Substitutions in an antibody Fv against an anti-anti-sigma factor

Target, an anti-anti-sigma factor from Pseudonocardia (possibly one domain of it): MTRPRPHTHVMLVEKREHPTGAVLLTIHGEIDAATSPALERRLRDYSGTTDRVVLDLREVTFLSVHAITMLTATHTHAASRGTALQLIVGRGSPVERALLVTDRLHPSPLAITITDER

Starting Fv, with heavy chain (HC) and light chain (LC) each numbered sequentially: VH: QVQLVQSGAEVKKPGSSVKVSCKASGGTLSRYYISWVRQAPGQGLEWMGGIVPILGTANYAQKFQGRVTITADESTSTAYMELSSLRSEDTAVYYCARTRSDDDDDGFVLLDALGIWGQGTTVTVSS VL: QSALTQPASVSASPGQSITISCTGTSSNIGRGYFVSWYQQHPGKAPKLLIFDNKKRPSGVSHRFSGSKSGNTASLTISGLQAEDEADYYCASDLDLFGEVFGTGTKVTVL

Predicted structure:
């Protein structure tokens, strides 16, 4: 069984429940202005229904500034409803770089876990 | 609202192939995960494989790898499943099913439970 | 990838409650994959009853409830009615490309 490769402007999402009850979303592809609205809606749907949502971004190939802004706003919304948003990011990835550059300009409350694991 | 309409019943001989179609009406298939599930008489549901039409990549259960081909035509909202080298134990009802997702945005595909099912296509393989 | 294990049949009288178990392994239900439940009347396509372990689609009676603990999921049907006589299947999504169904449970309303 082979994993699909995301095409430009298509985001494939898998979901699992962590043993602790957290919702885990594994994202494949690009997160940008075209794909962000659907992701934002899904994250808002989980807000207030679980203590934690974990976004696994290790298979994300591109993360735009628009998407980072959306994630930051969603973090604030989720927190107001008792839901923590946590990001898993691959060390040395383009996503890590985008988050670090944006954080230098506008420090962000996003909870980020940097990992070498897949 | 969205309905999946499958092609009609087929009677086949051992060793031949069958191709079943699954067309969406009142909606689209292109950004959804489409699964093919079969059910032999008196037996349970068995997942065969699936596809996301806009990505064009199909995935297969190991049991069917090499005998099943799943394709889709996103422009006509139609998915296809072809099973080759038919045997009598392939006699079953074949269903297509689409994820339930309320996904209404371009570029988002969520793997999710199967909320919309076709009516099923009976394939009989006579020895 | 083995099928999820369900009891072959369950019987009860109208008005009673039944619970159908669905037992997987640490590689599917126990790994955190979500469980769904399907109802199938004879000659009909399956119908989704429960998704995400315990959520009901619009139009599904609240008499149906789901839960999950460890490697086991459960479907409870309360206030059993004649129309609940059907086959019931659990399913667990695997990773990106897989699903596994349970062995099926025939519910008989006495």
């Amino acid at each position: 069984m082979t994993r699909p490769r995301p095409h430009t402007h298509v985001m494939l999402v898998e979901k699992r429940e962590h043993p602790t009850g957290a919702v885990l979303l594994t994202i494949h592809g690009e997160i940008d202005a075209a794909t962000s609205p659907a992701l934002e809606r899904r994250l808002r749907d989980y807000s207030g229904t679980t203590d934690r949502v974990v976004l696994d971004l290790r298979e994300v190939t591109f993360l735009s500034v628009h998407a980072i802004t959306m994630l930051t706003a969603t973090h604030t919304h989720a927190a107001s409803r008792g839901t923590a948003l946590q990001l898993i990011v691959g060390r040395g990835s383009p996503v890590e770089r985008a988050l670090l550059v944006t954080d230098r300009l506008h420090p962000s409350p996003l909870a980020i876990t940097i990992t070498d694991e897949r | 609202q969205v309905q999946l309409v499958q092609s009609g019943a087929e009677v086949k001989k051992p060793g031949s192939s069958v191709k079943v179609s699954c067309k969406a009406s009142g909606g689209t298939l292109s950004r959804y995960y489409i699964s093919w599930v079969r059910q032999a008489p008196g037996q349970g549901l068995e997942w065969m494989g699936g596809i996301v039409p806009i990505l064009g990549t199909a995935n297969y259960a190991q049991k069917f790898q090499g005998r099943v081909t799943i394709t889709a035509d996103e422009s006509t909202s139609t998915a296809y499943m072809e099973l080759s080298s038919l045997r009598s134990e392939d006699t079953a009802v074949y269903y297509c099913a689409r994820t339930r997702s309320d996904d209404d945005d371009d570029g988002f595909v969520l793997l999710d439970a199967l909320g919309i099912w076709g009516q099923g296509t009976t394939v009989t393989v006579s020895s | 990838q083995s099928a999820l294990t369900q009891p072959a049949s369950v019987s009860a009288s109208p008005g009673q409650s039944i619970t159908i178990s669905c037992t997987g392994t640490s590689s599917n239900i126990g790994r955190g994959y979500f469980v769904s439940w399907y109802q199938q009347h004879p000659g009909k396509a399956p119908k989704l009853l429960i998704f995400d372990n315990k959520k009901r689609p619009s139009g599904v009676s609240h008499r149906f409830s789901g839960s999950k603990s460890g490697n086991t999921a459960s479907l409870t049907i309360s206030g059993l009615q004649a129309e609940d006589e059907a086959d019931y299947y659990c399913a667990s999504d695997l990773d990106l490309f897989g699903e596994v169904f349970g062995t099926g449970t025939k519910v008989t309303v006495l």

The binding verdicts rest on predicted interfaces, so structures and outcomes alike are computed, not measured.

1. HC R31K/LC D95E: keep or toss, binding-wise? Prediction: Either; binding is about unchanged. HC R31 only grazes target V10, and lysine there finds no lasting contact. LC position 95 brushes target E14 as either aspartate or glutamate. Both substitutions preserve charge at marginal contacts, which may explain the tie, although LC L96 stops packing against target E14. The starting design remains the reference, meaning the best design so far.

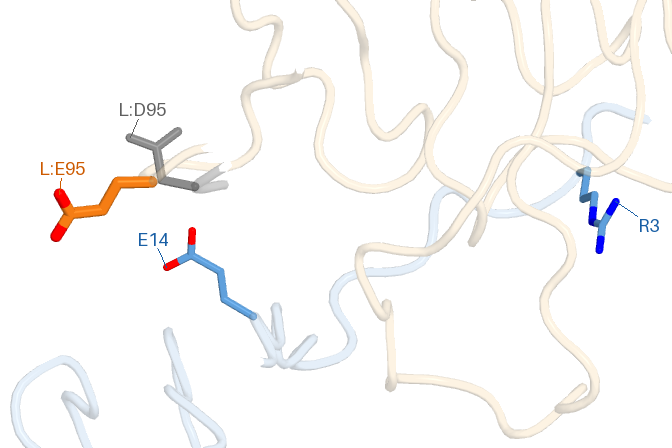
LC D95E near target R3 and E14, with the old side chain gray, the new one orange and target residues blue. The close-ups each come from a single predicted structure, whose polar contacts are dashed; some don't hold up in repeat predictions, and the text doesn't count them.

2. Is the HC N59L/LC D52E mutant an improvement on the reference? Prediction: No, a step backward. HC position 59 has no stable target contact in either form. LC E52 retains the aspartate's salt bridge to target K15, packs against that lysine and adds a hydrogen bond to target Y46. These contacts do not explain the decline. The reference stands.

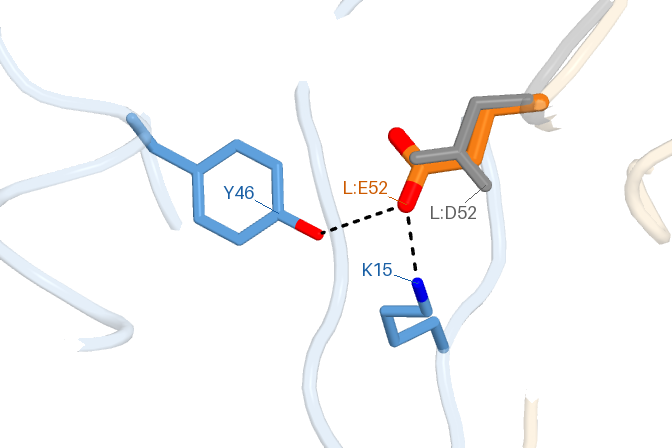
LC D52E with target K15 and Y46.

3. Is HC V109P/LC Y33F likely to harm binding? Prediction: Yes, likely very harmful. In the reference, HC V109 pairs its backbone with target M11 and V13 and rests against target L12, while LC Y33 lies against target R16. The mutant cannot be placed reliably on the target. Proline lacks the amide hydrogen used in strand pairing, a plausible cause, but the lost tyrosine hydroxyl could also matter. Neither substitution is kept.

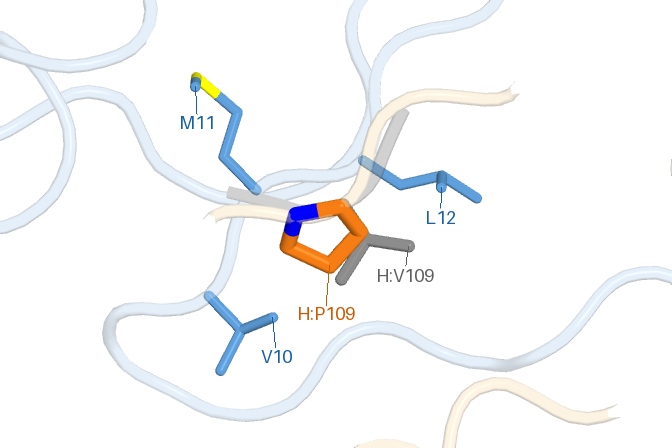
HC V109P with target V10, M11 and L12.

4. Suppose someone swaps in HC F108K/LC N53L. Is that an upgrade for binding? Prediction: No, a large downgrade. HC F108 nestles between the target's M11 and V13 and its helical A38, L39 and R42, and LC N53 hydrogen-bonds to target E17. No dependable binding arrangement emerges for the mutant. Lysine would put positive charge in a largely nonpolar patch beside an arginine, and a leucine side chain cannot hydrogen-bond, so either could be responsible. Both are dropped.

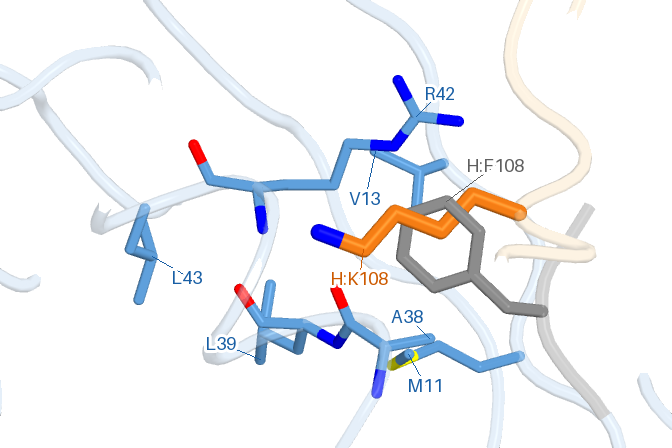
HC F108K, overlaid on the reference pose, with target M11, V13, A38, L39, R42 and L43.

5. HC L55F/LC D95N: keep or toss? Prediction: Keep; binding improves. HC L55 touches target H7 and V10, whereas phenylalanine covers the nonpolar pair V10 and L12. LC N95 packs against target E14, which the aspartate hardly reaches, and hydrogen-bonds to the backbone of target K15. Removing a negative charge beside a glutamate may help, as may the aromatic packing, but their effects cannot be separated. Although LC L96 loses its packing with target E14, this mutant becomes the reference.

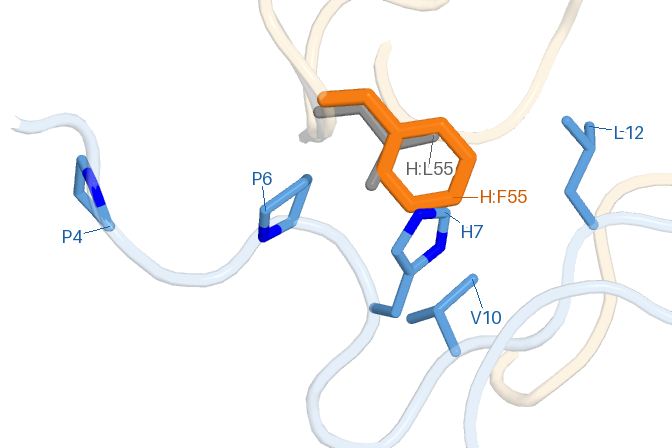
HC L55F with target P4, P6, H7, V10 and L12.

6. Does the HC D106F/LC L96R mutant improve on the reference? Prediction: No, it is roughly equal. HC position 106 only skims the target, at H9 and V10 before and at H9, A34 and A38 after. LC R96 gives up leucine's packing against target L12 for contact with target M1 and a salt bridge to target E14. The gains and losses may cancel, and the reference is unchanged.

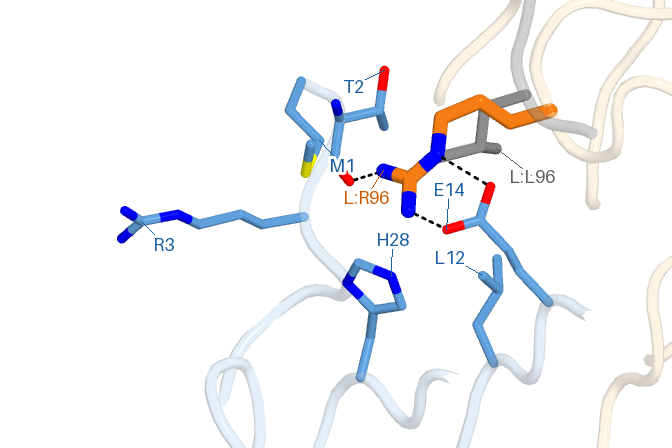
LC L96R with target M1, T2, R3, L12, E14 and H28.

7. Is HC D112G/LC G32S likely to be harmful to binding? Prediction: Yes, likely harmful. Glycine removes the salt bridge and packing between HC D112 and target K15. LC S32 preserves the backbone hydrogen bond to target E17 and adds packing there. The lost salt bridge seems the likelier cause, even though the like-charged HC R100 no longer sits near target K15. Neither substitution carries forward.

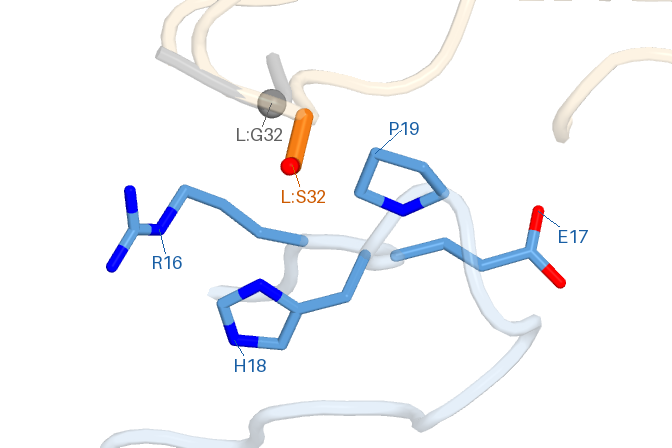
LC G32S with target R16, E17, H18 and P19.

8. Suppose HC F55D/LC F34L is swapped in. Would binding get an upgrade? Prediction: Yes, an upgrade. HC D55 trades the ring's contacts with target V10 and L12 for packing against target T8 and hydrogen bonds to T8 and the backbone of target H9. LC L34 still lies against target K15 and R16 but loses contact with E17. Elsewhere, LC F97 reaches target R3, and HC G107 loses its backbone bond to target M11. New polar contacts or a better fit of the smaller leucine could account for the gain. This mutant is the new reference.

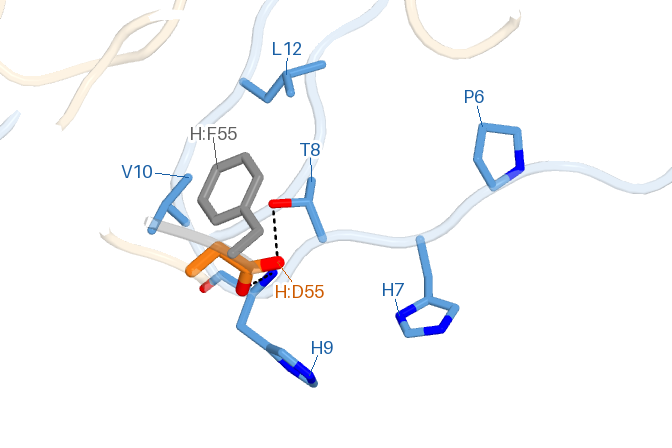
HC F55D with target P6, H7, T8, H9, V10 and L12.

9. HC D55N/F108L: keep or toss, as far as binding goes? Prediction: Either; binding is essentially unaffected. HC N55 loses the hydrogen bonds to target T8 and H9 and merely brushes target L12. HC L108 holds on to target V13, A38 and R42 but lets go of M11 and L39. A new salt bridge from HC D103 to target R42 and the restored backbone bond from HC G107 to target M11 may compensate. The reference stays.

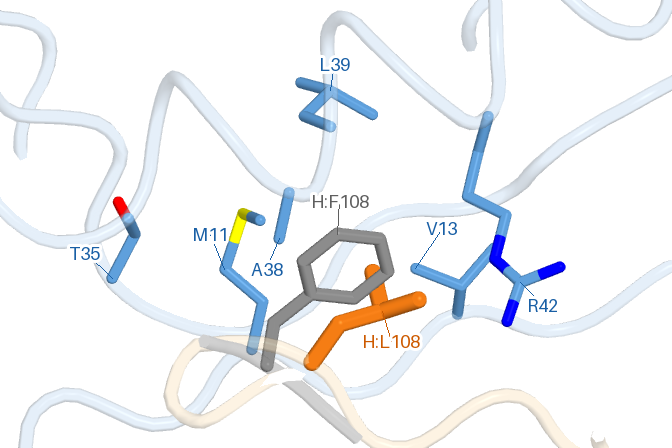
HC F108L with target M11, V13, T35, A38, L39 and R42.

10. Against this target, is HC G107E/L111M an improvement on the reference? Prediction: Yes, an improvement. HC G107 scarcely meets target T35 and A38, whereas glutamate packs against target A34 and T35 at the start of the helix. HC M111 keeps leucine's contacts with target L12 and E14 and its backbone bond to target V13, and now packs against V13 too. Both substitutions add packing, so either may contribute. Both enter the reference.

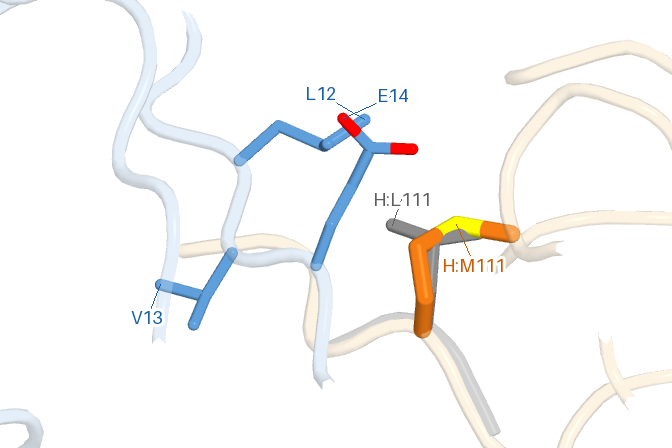
HC L111M with target L12, V13 and E14.

11. Is HC E107H/LC D52W likely to hurt binding? Prediction: Yes, likely harmful. HC H107 stays against target A34 and T35 and adds hydrogen bonds to the backbone of target H9 and M11. LC W52 replaces the salt bridge to target K15 with packing alone, while HC L110 loses contact with target K15 and R42, and HC M111 with target L12. These losses plausibly outweigh the new bonds. The reference is retained.

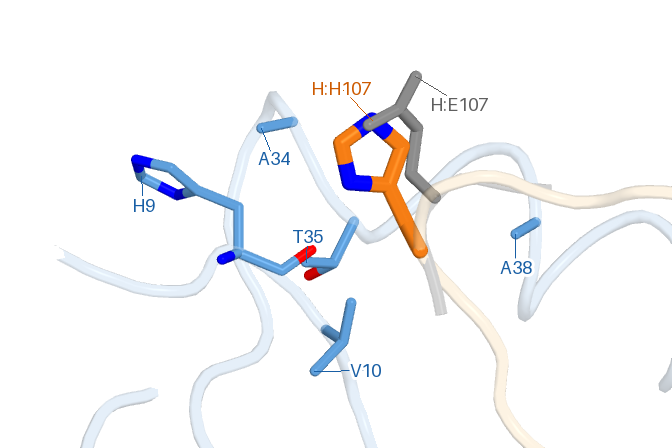
HC E107H with target H9, V10, A34, T35 and A38.

12. Suppose someone introduces HC F108W/V109P. Is that an upgrade? Prediction: No, a large downgrade. HC W108 leaves the phenylalanine's site between strand and helix and lies against target H9, V10 and T35. HC P109 loses the backbone bonds to target M11 and V13 and only grazes target R42. As in mutant 3, proline probably disrupts strand pairing, though the bulkier tryptophan may share the blame. Both are discarded.

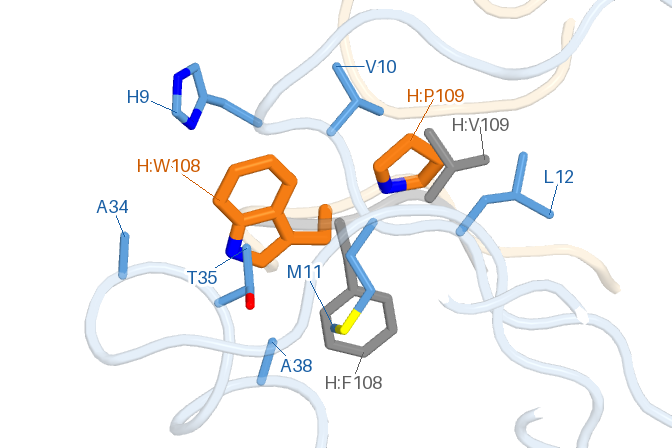
HC F108W/V109P with target H9, V10, M11, L12, A34, T35 and A38.

13. LC Y33L/L34G: keep or toss? Prediction: Toss; binding worsens greatly. In the reference, LC Y33 rests against target R16, and LC L34 against target K15 and E17. The mutant's position on the target is too uncertain to assign contacts. Losing the ring and the neighboring side chain probably strips away the surface supporting these long target residues, and glycine may loosen the loop. The reference holds.

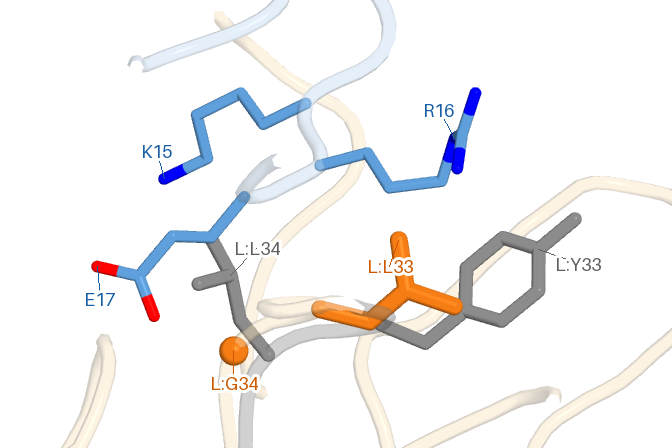
LC Y33L/L34G, overlaid on the reference pose, with target K15, R16 and E17.

14. Would the HC L110W/M111K mutant be an improvement on the reference? Prediction: No, a large step backward. HC W110 keeps leucine's contacts with target V13 and R42 but exchanges target K15 for L25. HC K111 retains the backbone bond to target V13 and contact with E14, yet no longer packs against L12 or V13. The Fv shifts, breaking the link from HC D112 to target K15 and those from LC N53 and K68 to target E17. Added bulk, added charge or both may push it out of place. Neither substitution is kept.

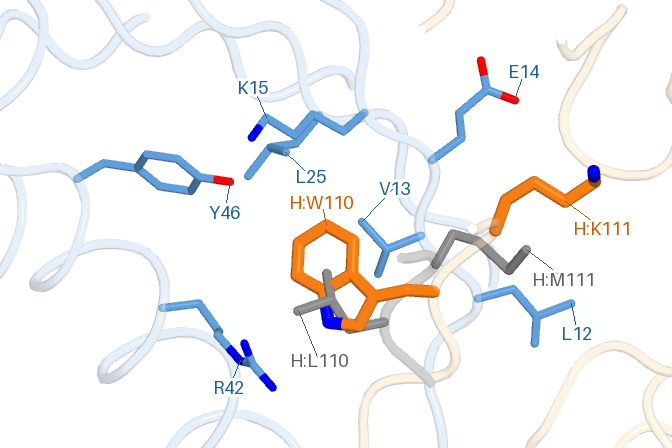
HC L110W/M111K with target L12, V13, E14, K15, L25, R42 and Y46.

15. Is HC I54L/LC Y33R likely to be harmful to binding? Prediction: Yes, likely very harmful. HC position 54 touches target V10 either way, but LC R33 loses the tyrosine's packing against target R16 and finds no stable partner. HC F108 also parts from target L39, HC L110 from target R42, and LC N95 from the backbone of target K15. Repulsion between LC R33 and target R16 is a reasonable suspect, though that substitution is not tested alone. The reference is unchanged.

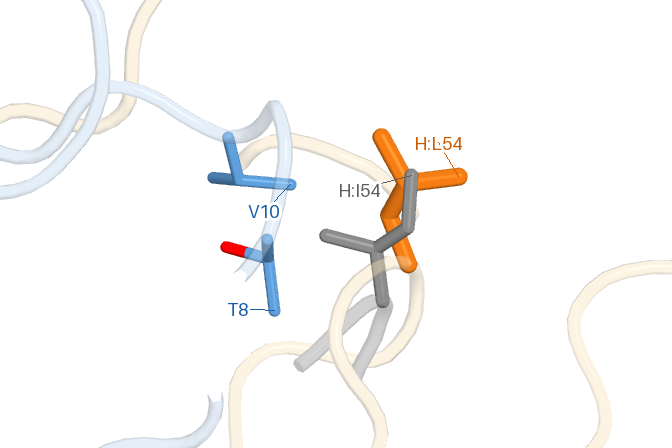
HC I54L with target T8 and V10.

The best design overall is mutant 10, which carries HC L55D/G107E/L111M and LC F34L/D95N relative to the start. It is predicted to bind far better than the starting Fv, and its interface is modelled with confidence.

Final sequence: VH: QVQLVQSGAEVKKPGSSVKVSCKASGGTLSRYYISWVRQAPGQGLEWMGGIVPIDGTANYAQKFQGRVTITADESTSTAYMELSSLRSEDTAVYYCARTRSDDDDDEFVLMDALGIWGQGTTVTVSS VL: QSALTQPASVSASPGQSITISCTGTSSNIGRGYLVSWYQQHPGKAPKLLIFDNKKRPSGVSHRFSGSKSGNTASLTISGLQAEDEADYYCASDLNLFGEVFGTGTKVTVL

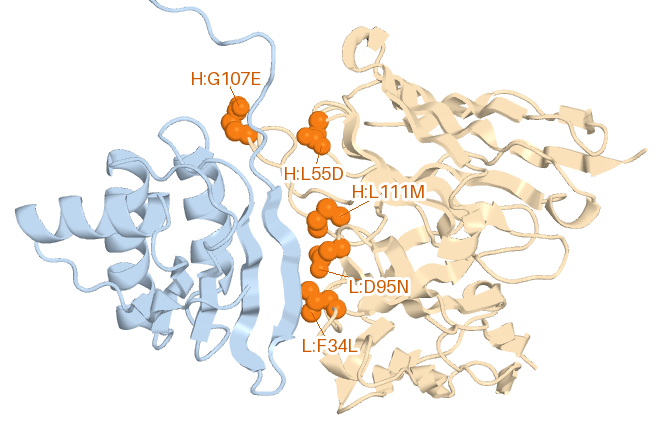
The whole final complex, with the target pale blue, the binder pale orange and side chains that differ from the start as orange spheres.

The predictions favor a binder whose HC CDR3 pairs with the target backbone at M11 and V13. Because substitutions come in pairs, preferences at single positions are inferences. HC V109 and M111 supply the pairing, with nonpolar side chains against target L12, while HC F108 and L110 span the space between target V13 and the helix. Leucine appears tolerated at HC 108. Acidic residues flank this core: HC D103 and D106 form salt bridges with target R41, HC D106 also with target R42, and HC D112 with target K15. HC E107 packs against target A34 and T35. HC 55 seems less specific, since its hydrogen bonds in mutant 8 are not evident in the final model.

Along target E14 to E17, the predictions favor tyrosine at LC 33 against target R16, a nonpolar side chain such as leucine at LC 34, aspartate at LC 52 for target K15, and neutral asparagine at LC 95 beside target E14. LC N53, LC K68 and the backbone of LC G32 hold target E17.

They disfavor mutants with proline at HC 109, lysine at HC 108 or 111, tryptophan at HC 108 or 110, glycine at HC 112 or LC 34, or any of the tested replacements for LC Y33 and D52, even the conservative ones.